# Designing a minibinder against a Paraburkholderia DUF6984 family protein

Target sequence: MLRQLTEGETAFIRQIASRLEPADGERLLSDLACARAESQLEDGSLVHFYLDGYVRPAHVGQHTFPFEGRLTDADGAAVCVLLFADPGNRLLELEFLRWADGYLQGPDWATLQIVVKPSPL

Starting binder sequence: NIYEVLQDIYEVLMDFKNELKEILREGDGDSSSDKEIIVEMLLILKKILKRIERFMFRLERNQ

All structures and binding effects described here were computed, and none was measured.

## 1. E60R

The E60R mutant was predicted to bind about as well as its parent, the starting design, which was retained. On binder helix 2, E60 had no steady contact with the target. The mutant could not be placed reliably, so the role of its arginine remained unclear.

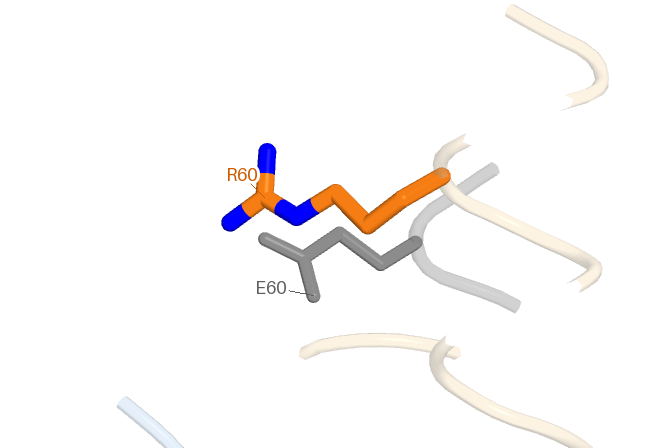
Binder substitution E60R, with the old side chain gray and the new one orange; target residues, blue in close-ups, are too distant to appear. These views use one predicted model apiece and draw its polar contacts as dashes; the discussion ignores those that don't recur across predictions.

## 2. E53I

The computed effect of E53I on binding was unfavorable, and it was dropped. On helix 2, E53 had formed a salt bridge with target K117 and rested against P120, although it also lay near the like charge of target E68. The mutant's binding mode was uncertain, but losing the salt bridge may have cost more than relieving the repulsion gained.

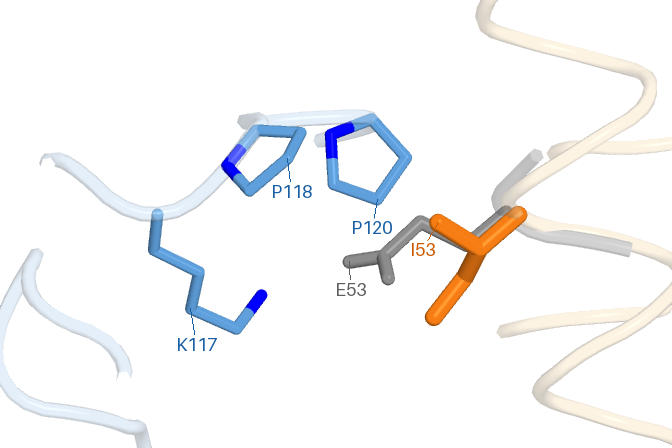
E53I laid onto the parent's pose, with target K117, P118 and P120.

## 3. E22Y

E22Y gave a better predicted binder, which became the parent. On helix 1, E22 had lain against target V60, whereas the tyrosine met A58 and H59 in the same loop. Binder E19 also gained a hydrogen bond to H59. An aromatic ring offers a broader packing surface than a carboxylate, which may have seated the helix better along this loop.

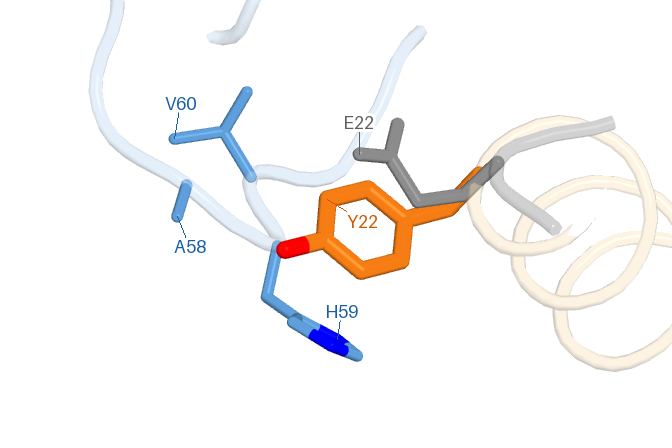
E22Y beside target A58, H59 and V60.

## 4. K46M

The K46M mutant was expected to bind less tightly than the parent and was set aside. From helix 2, K46 had formed a salt bridge with target E95, hydrogen-bonded to S45 and the F96 backbone, and packed against E95 and L97. No dependable pose emerged for the mutant. Methionine resembles lysine's hydrocarbon stem but lacks its charged, hydrogen-donating tip, the likely source of the loss.

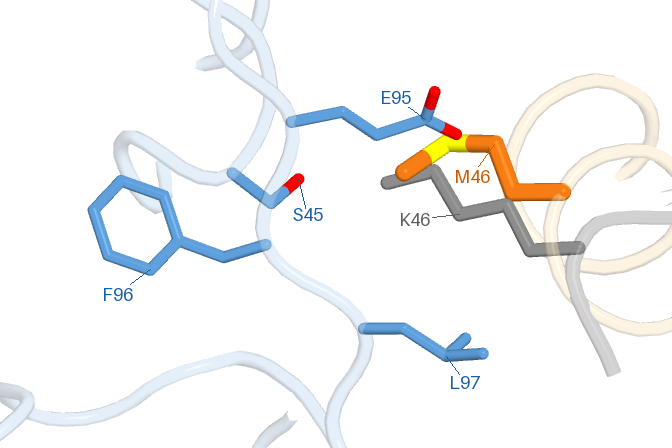
K46M with target S45, E95, F96 and L97.

## 5. E11M

The modelled effect of E11M was favorable, and it was carried forward. On helix 1, E11 had touched the target's last residue, L121, while the methionine found no steady partner. Elsewhere, binder N18 gained a hydrogen bond to the backbone of target V60, and binder K47 settled against target W99. The benefit may have been indirect, since the contacts at position 11 did not explain it.

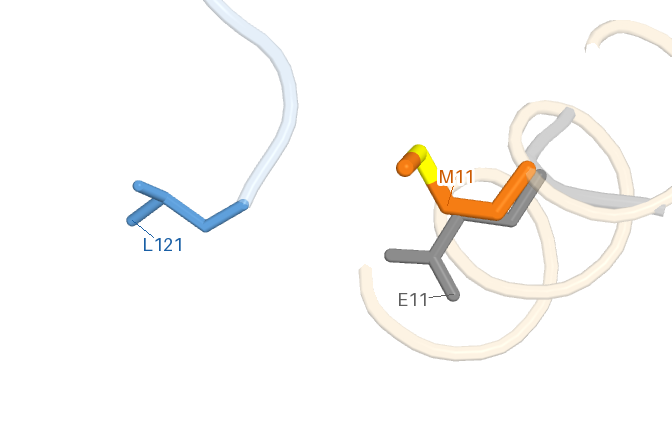
E11M near target L121.

## 6. K21T

K21T made a worse binder in the prediction, so the lysine stayed. K21 had reached from helix 1 to pack against target L46, hydrogen-bond to Q62 and pair with the charge of E93. Threonine only grazed Q40, L46 and E93. Among other shifts, binder L24 lost target L41 and binder K47 lost target W99. A short, neutral side chain apparently could not span the gap to these polar partners, and new contacts elsewhere did not compensate.

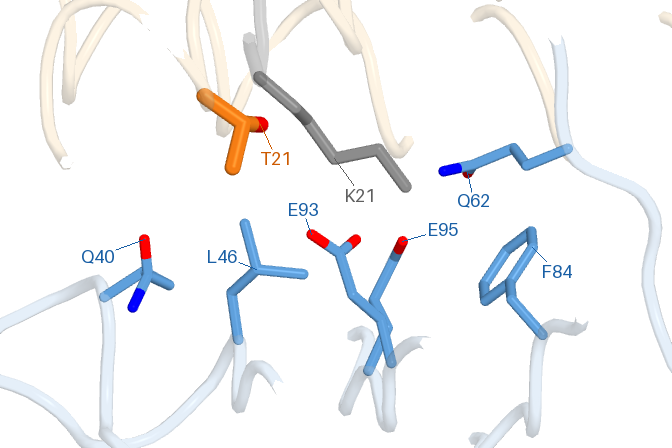
K21T with target Q40, L46, Q62, E93 and their neighbors.

## 7. K50L

The K50L mutant was predicted to bind more tightly than the parent and replaced it. On helix 2, K50 had formed a salt bridge with target E68 while lying against L97 and W99. Leucine kept both nonpolar contacts and added C80, suggesting that this patch suited a hydrophobic side chain.

Target E68 found a new salt-bridge partner in binder R54. Binder E53 no longer sat near E68 and hydrogen-bonded to target S119, which binder F57 also touched, although binder N18 lost its backbone hydrogen bond. A salt bridge may thus be expendable when a neighbor can take it over.

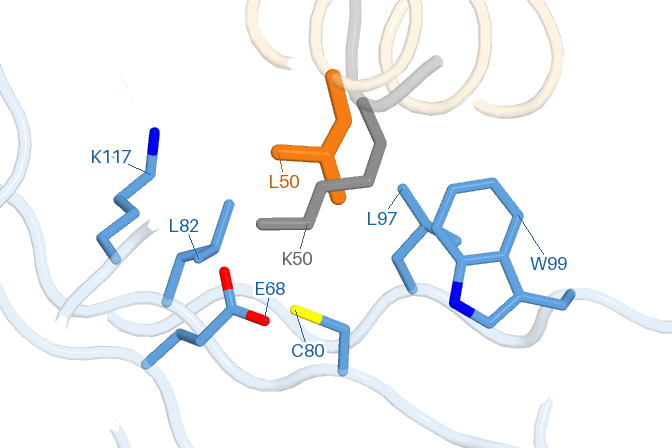
K50L among target residues including E68, C80, L97 and W99.

## 8. R51I

The computed effect of R51I was strongly unfavorable, and the parent stood. Both side chains at this helix 2 position lay against target W99. Nearby, binder K47 lost its hydrogen bond to the W99 backbone and binder E53 lost its hold on target S119, while binder K46 gained a bond to the backbone of target S45. The β-branched isoleucine may have shifted the helix, but these changes only partly explained so large a loss.

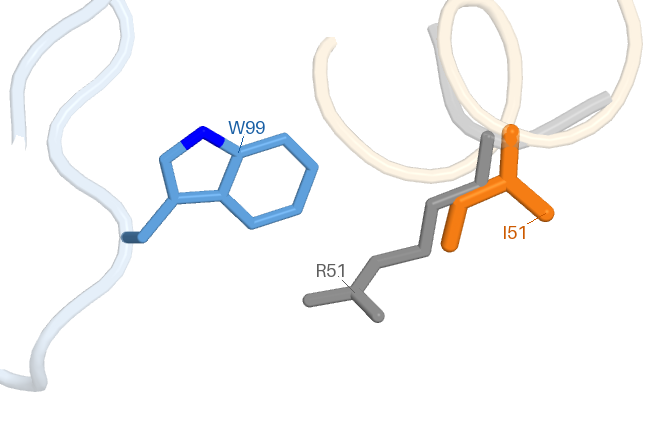
R51I beside target W99.

## 9. Y10W, K46R, R54Y and M56I

Together, Y10W, K46R, R54Y and M56I gave a better predicted binder, and all four were kept. On helix 1, W10 touched target L121 as the tyrosine had. On helix 2, R46 preserved the lysine's contacts with target S45, E95, F96 and L97, and made a salt bridge with E95 that the immediate parent lacked.

Binder R54 had paired with target E68 and touched P118, but sat close to the positive R70. Y54 avoided that repulsion, hydrogen-bonded to E68 and packed against E68 and W99. Binder I56 only brushed target S119 and L121, where methionine had packed against P120 and L121, and binder E53 lost its hydrogen bond to S119. Positions 46 and 54 offered plausible gains, but no substitution could be credited individually.

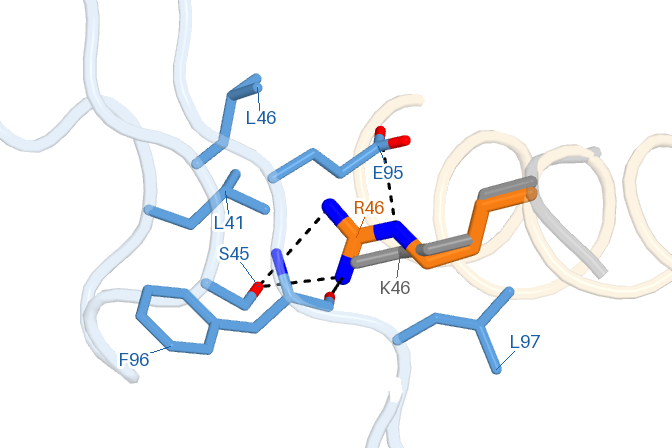
K46R, one of the four substitutions, with target residues including S45, E95, F96 and L97.

## 10. Q7F

The Q7F mutant was expected to bind much as the parent did and was not adopted. Q7 on helix 1 had no steady contact in this parent. Phenylalanine reached target P120 and L121, and binder L50 picked up target K117. The extra packing brought no clear benefit, perhaps because the end of the target chain offered the ring little shelter.

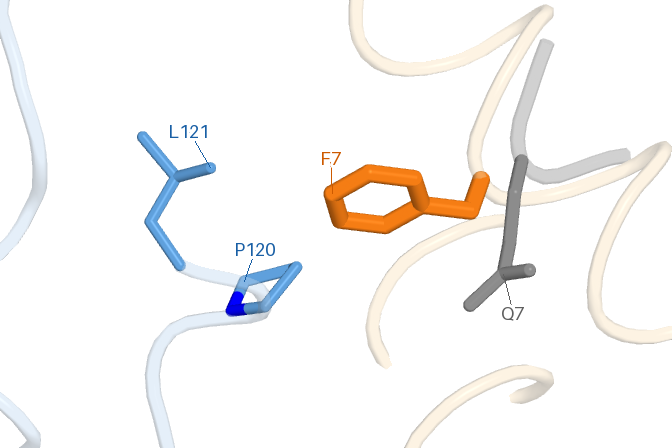
Q7F with target P120 and L121.

## 11. E60R

In this parent, the modelled effect of E60R was favorable, and it was carried forward. E60 had only skimmed target P120, whereas the longer arginine hydrogen-bonded to the backbone of S119 and P120. Binder F57 gained packing against target K117 and P120, and binder Q7 against L121.

Arginine can donate hydrogen bonds to backbone carbonyls, as glutamate cannot, and probably helped secure the target's tail. The same substitution had made no difference in the starting design, so its value seemed to depend on the changes accumulated since.

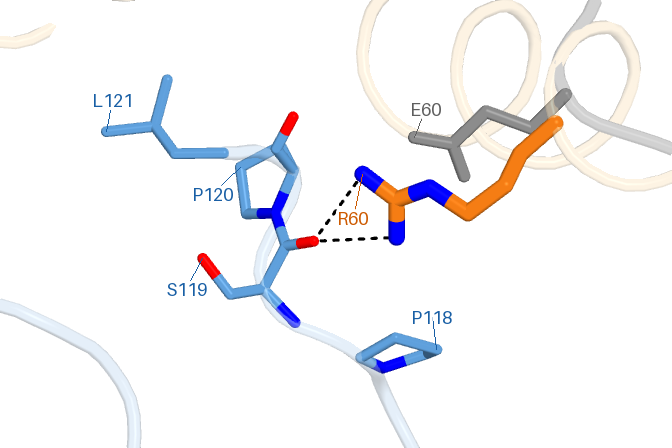
E60R alongside target P118, S119, P120 and L121.

## 12. R61Q

R61Q brought no appreciable change in predicted binding, and the arginine remained. Neither side chain, near the end of helix 2, made lasting contact with the target, consistent with a position outside the interface.

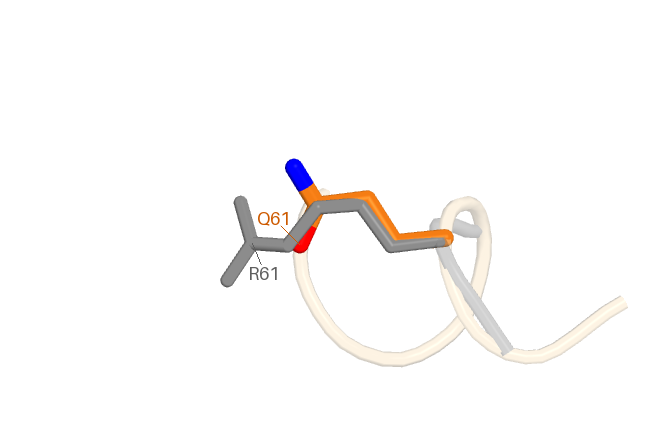
R61Q, with no target residue near enough to be drawn.

## 13. F57Y

The F57Y mutant was predicted to bind about as tightly as the parent, which was kept. On helix 2, F57 had packed against target K117, P118 and P120. Tyrosine still packed against P118 and hydrogen-bonded to K117 and the P118 backbone. Those bonds may merely have offset the lost packing and the cost of taking a hydroxyl out of water.

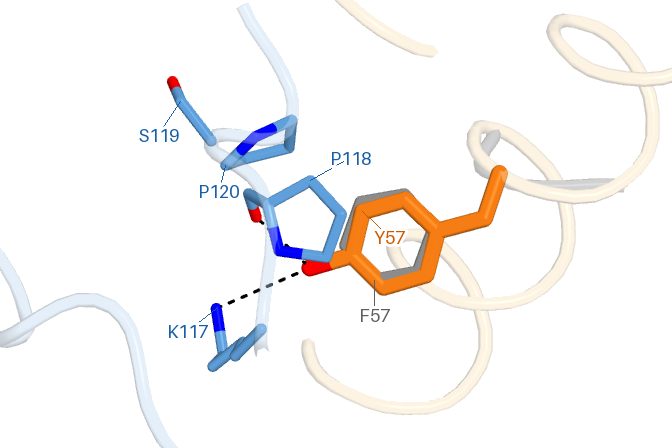
F57Y with target K117, P118, S119 and P120.

## 14. L43K

The computed effect of L43K was essentially neutral, and it was not retained. L43 on helix 2 had rested against target Y103, while lysine made only glancing contact with G102 and Y103. Binder E40 gained a hydrogen bond to Y103, and binder V39 lost target L41. These small changes may have cancelled out.

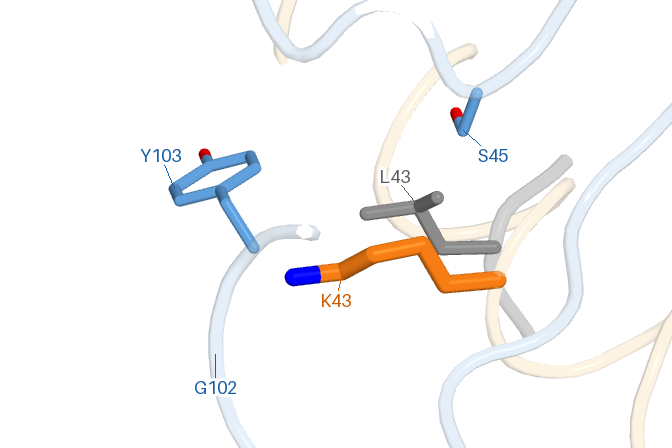
L43K near target S45, G102 and Y103.

## 15. E19K, R25E, R46H and E53Q

Combining E19K, R25E, R46H and E53Q gave a far worse predicted binder, and all four were discarded. In the parent, binder E19 had hydrogen-bonded to target H59, and binder R25, R46 and E53 had formed salt bridges with target E93, E95 and K117, respectively. R46 had also bonded to target S45 and F96.

The mutant could not be positioned with confidence. Reversing two charges and largely removing two others probably spoiled the electrostatic match, though the damage could not be assigned to any one substitution.

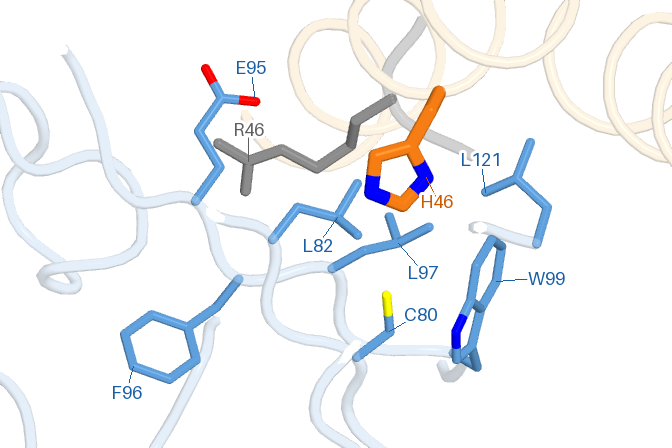
R46H, one of the four substitutions, with target residues including E95, F96, L97 and W99.

## 16. Q7F

This time the Q7F mutant was expected to bind less tightly than the parent, and the glutamine stayed. Binder Q7 now hydrogen-bonded to the backbone of target P120 and touched L121. Phenylalanine kept only the L121 contact, and binder M11 lost its own contact with L121, although binder R60 gained packing against P120. The substitution had been neutral when Q7 had no partner, and probably became costly once there was a hydrogen bond to lose.

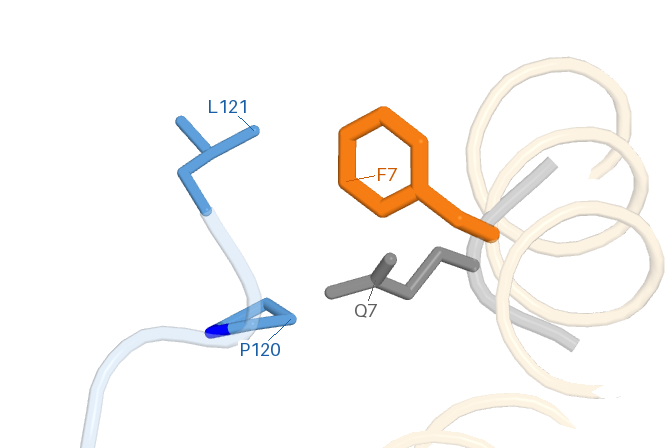
Q7F in the R60-containing parent, beside target P120 and L121.

## 17. K35F

The modelled effect of K35F was strongly unfavorable, and it was rejected. K35 on helix 2 had no steady target contact, and the mutant had no reliable pose, so contacts did not explain the loss. Replacing a presumably exposed charge with an aromatic ring may have disturbed the binder itself.

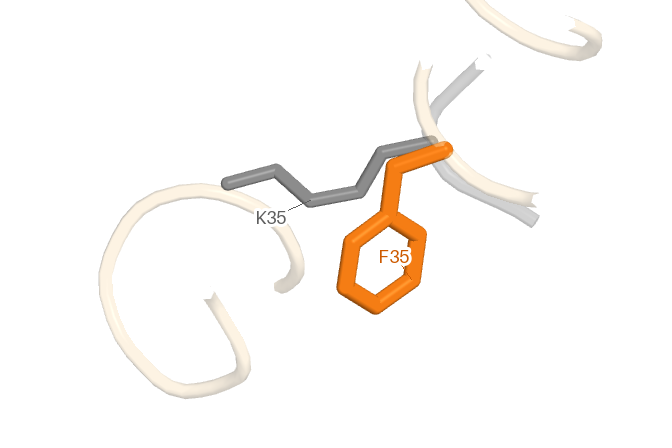
K35F, with no target residue within drawing distance.

## The final design

The best design was the parent established by mutant 11, carrying Y10W, E11M, E22Y, K46R, K50L, R54Y, M56I and E60R. It was predicted to bind far better than the starting design, with a confidently modelled interface.

Final binder sequence: NIYEVLQDIWMVLMDFKNELKYILREGDGDSSSDKEIIVEMLLILRKILLRIEYFIFRLRRNQ

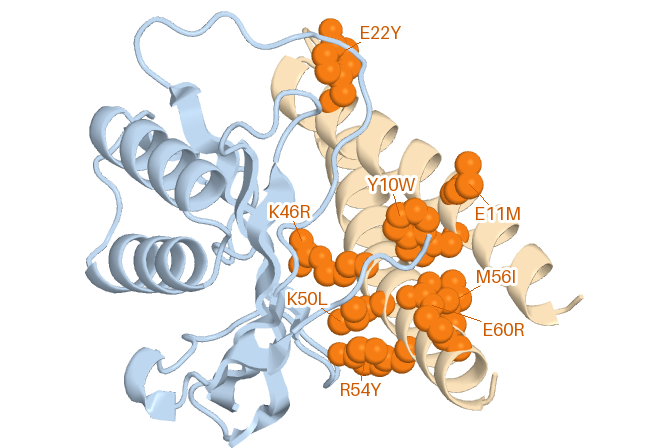
The final complex, with the target pale blue, the binder pale orange and side chains that differ from the start as orange spheres.

## What this target wants from a binder

The predictions favored long, positive side chains facing the target's acidic strand: binder K21 and R25 at E93, and binder K17 and R46 at E95. Beside this polar network, they favored leucine at binder position 50 against target C80, L97 and W99. Binder K47, R51 and Y54 surrounded W99, with Y54 also bonding to target E68.

Along the target's tail, the preferred design had an acidic side chain at binder position 53 for K117, an aromatic ring at 57, and hydrogen-bonding glutamine and arginine at 7 and 60 for the backbone. Binder W10, M11 and I56 added nonpolar contact with P120 or L121. Tyrosine at binder position 22 helped when introduced beside the target's H59 loop, although binder E19 made the H59 contact in the final model.

The predictions argued against removing the charges at binder positions 21, 46 and 53, and against isoleucine at 51 or phenylalanine at 35. Positions 43, 57 and 61 tolerated the substitutions tried. Added contacts alone did not ensure better predicted binding, and results at positions 7 and 60 changed with the parent, so a substitution can be worth retesting once its surroundings have changed.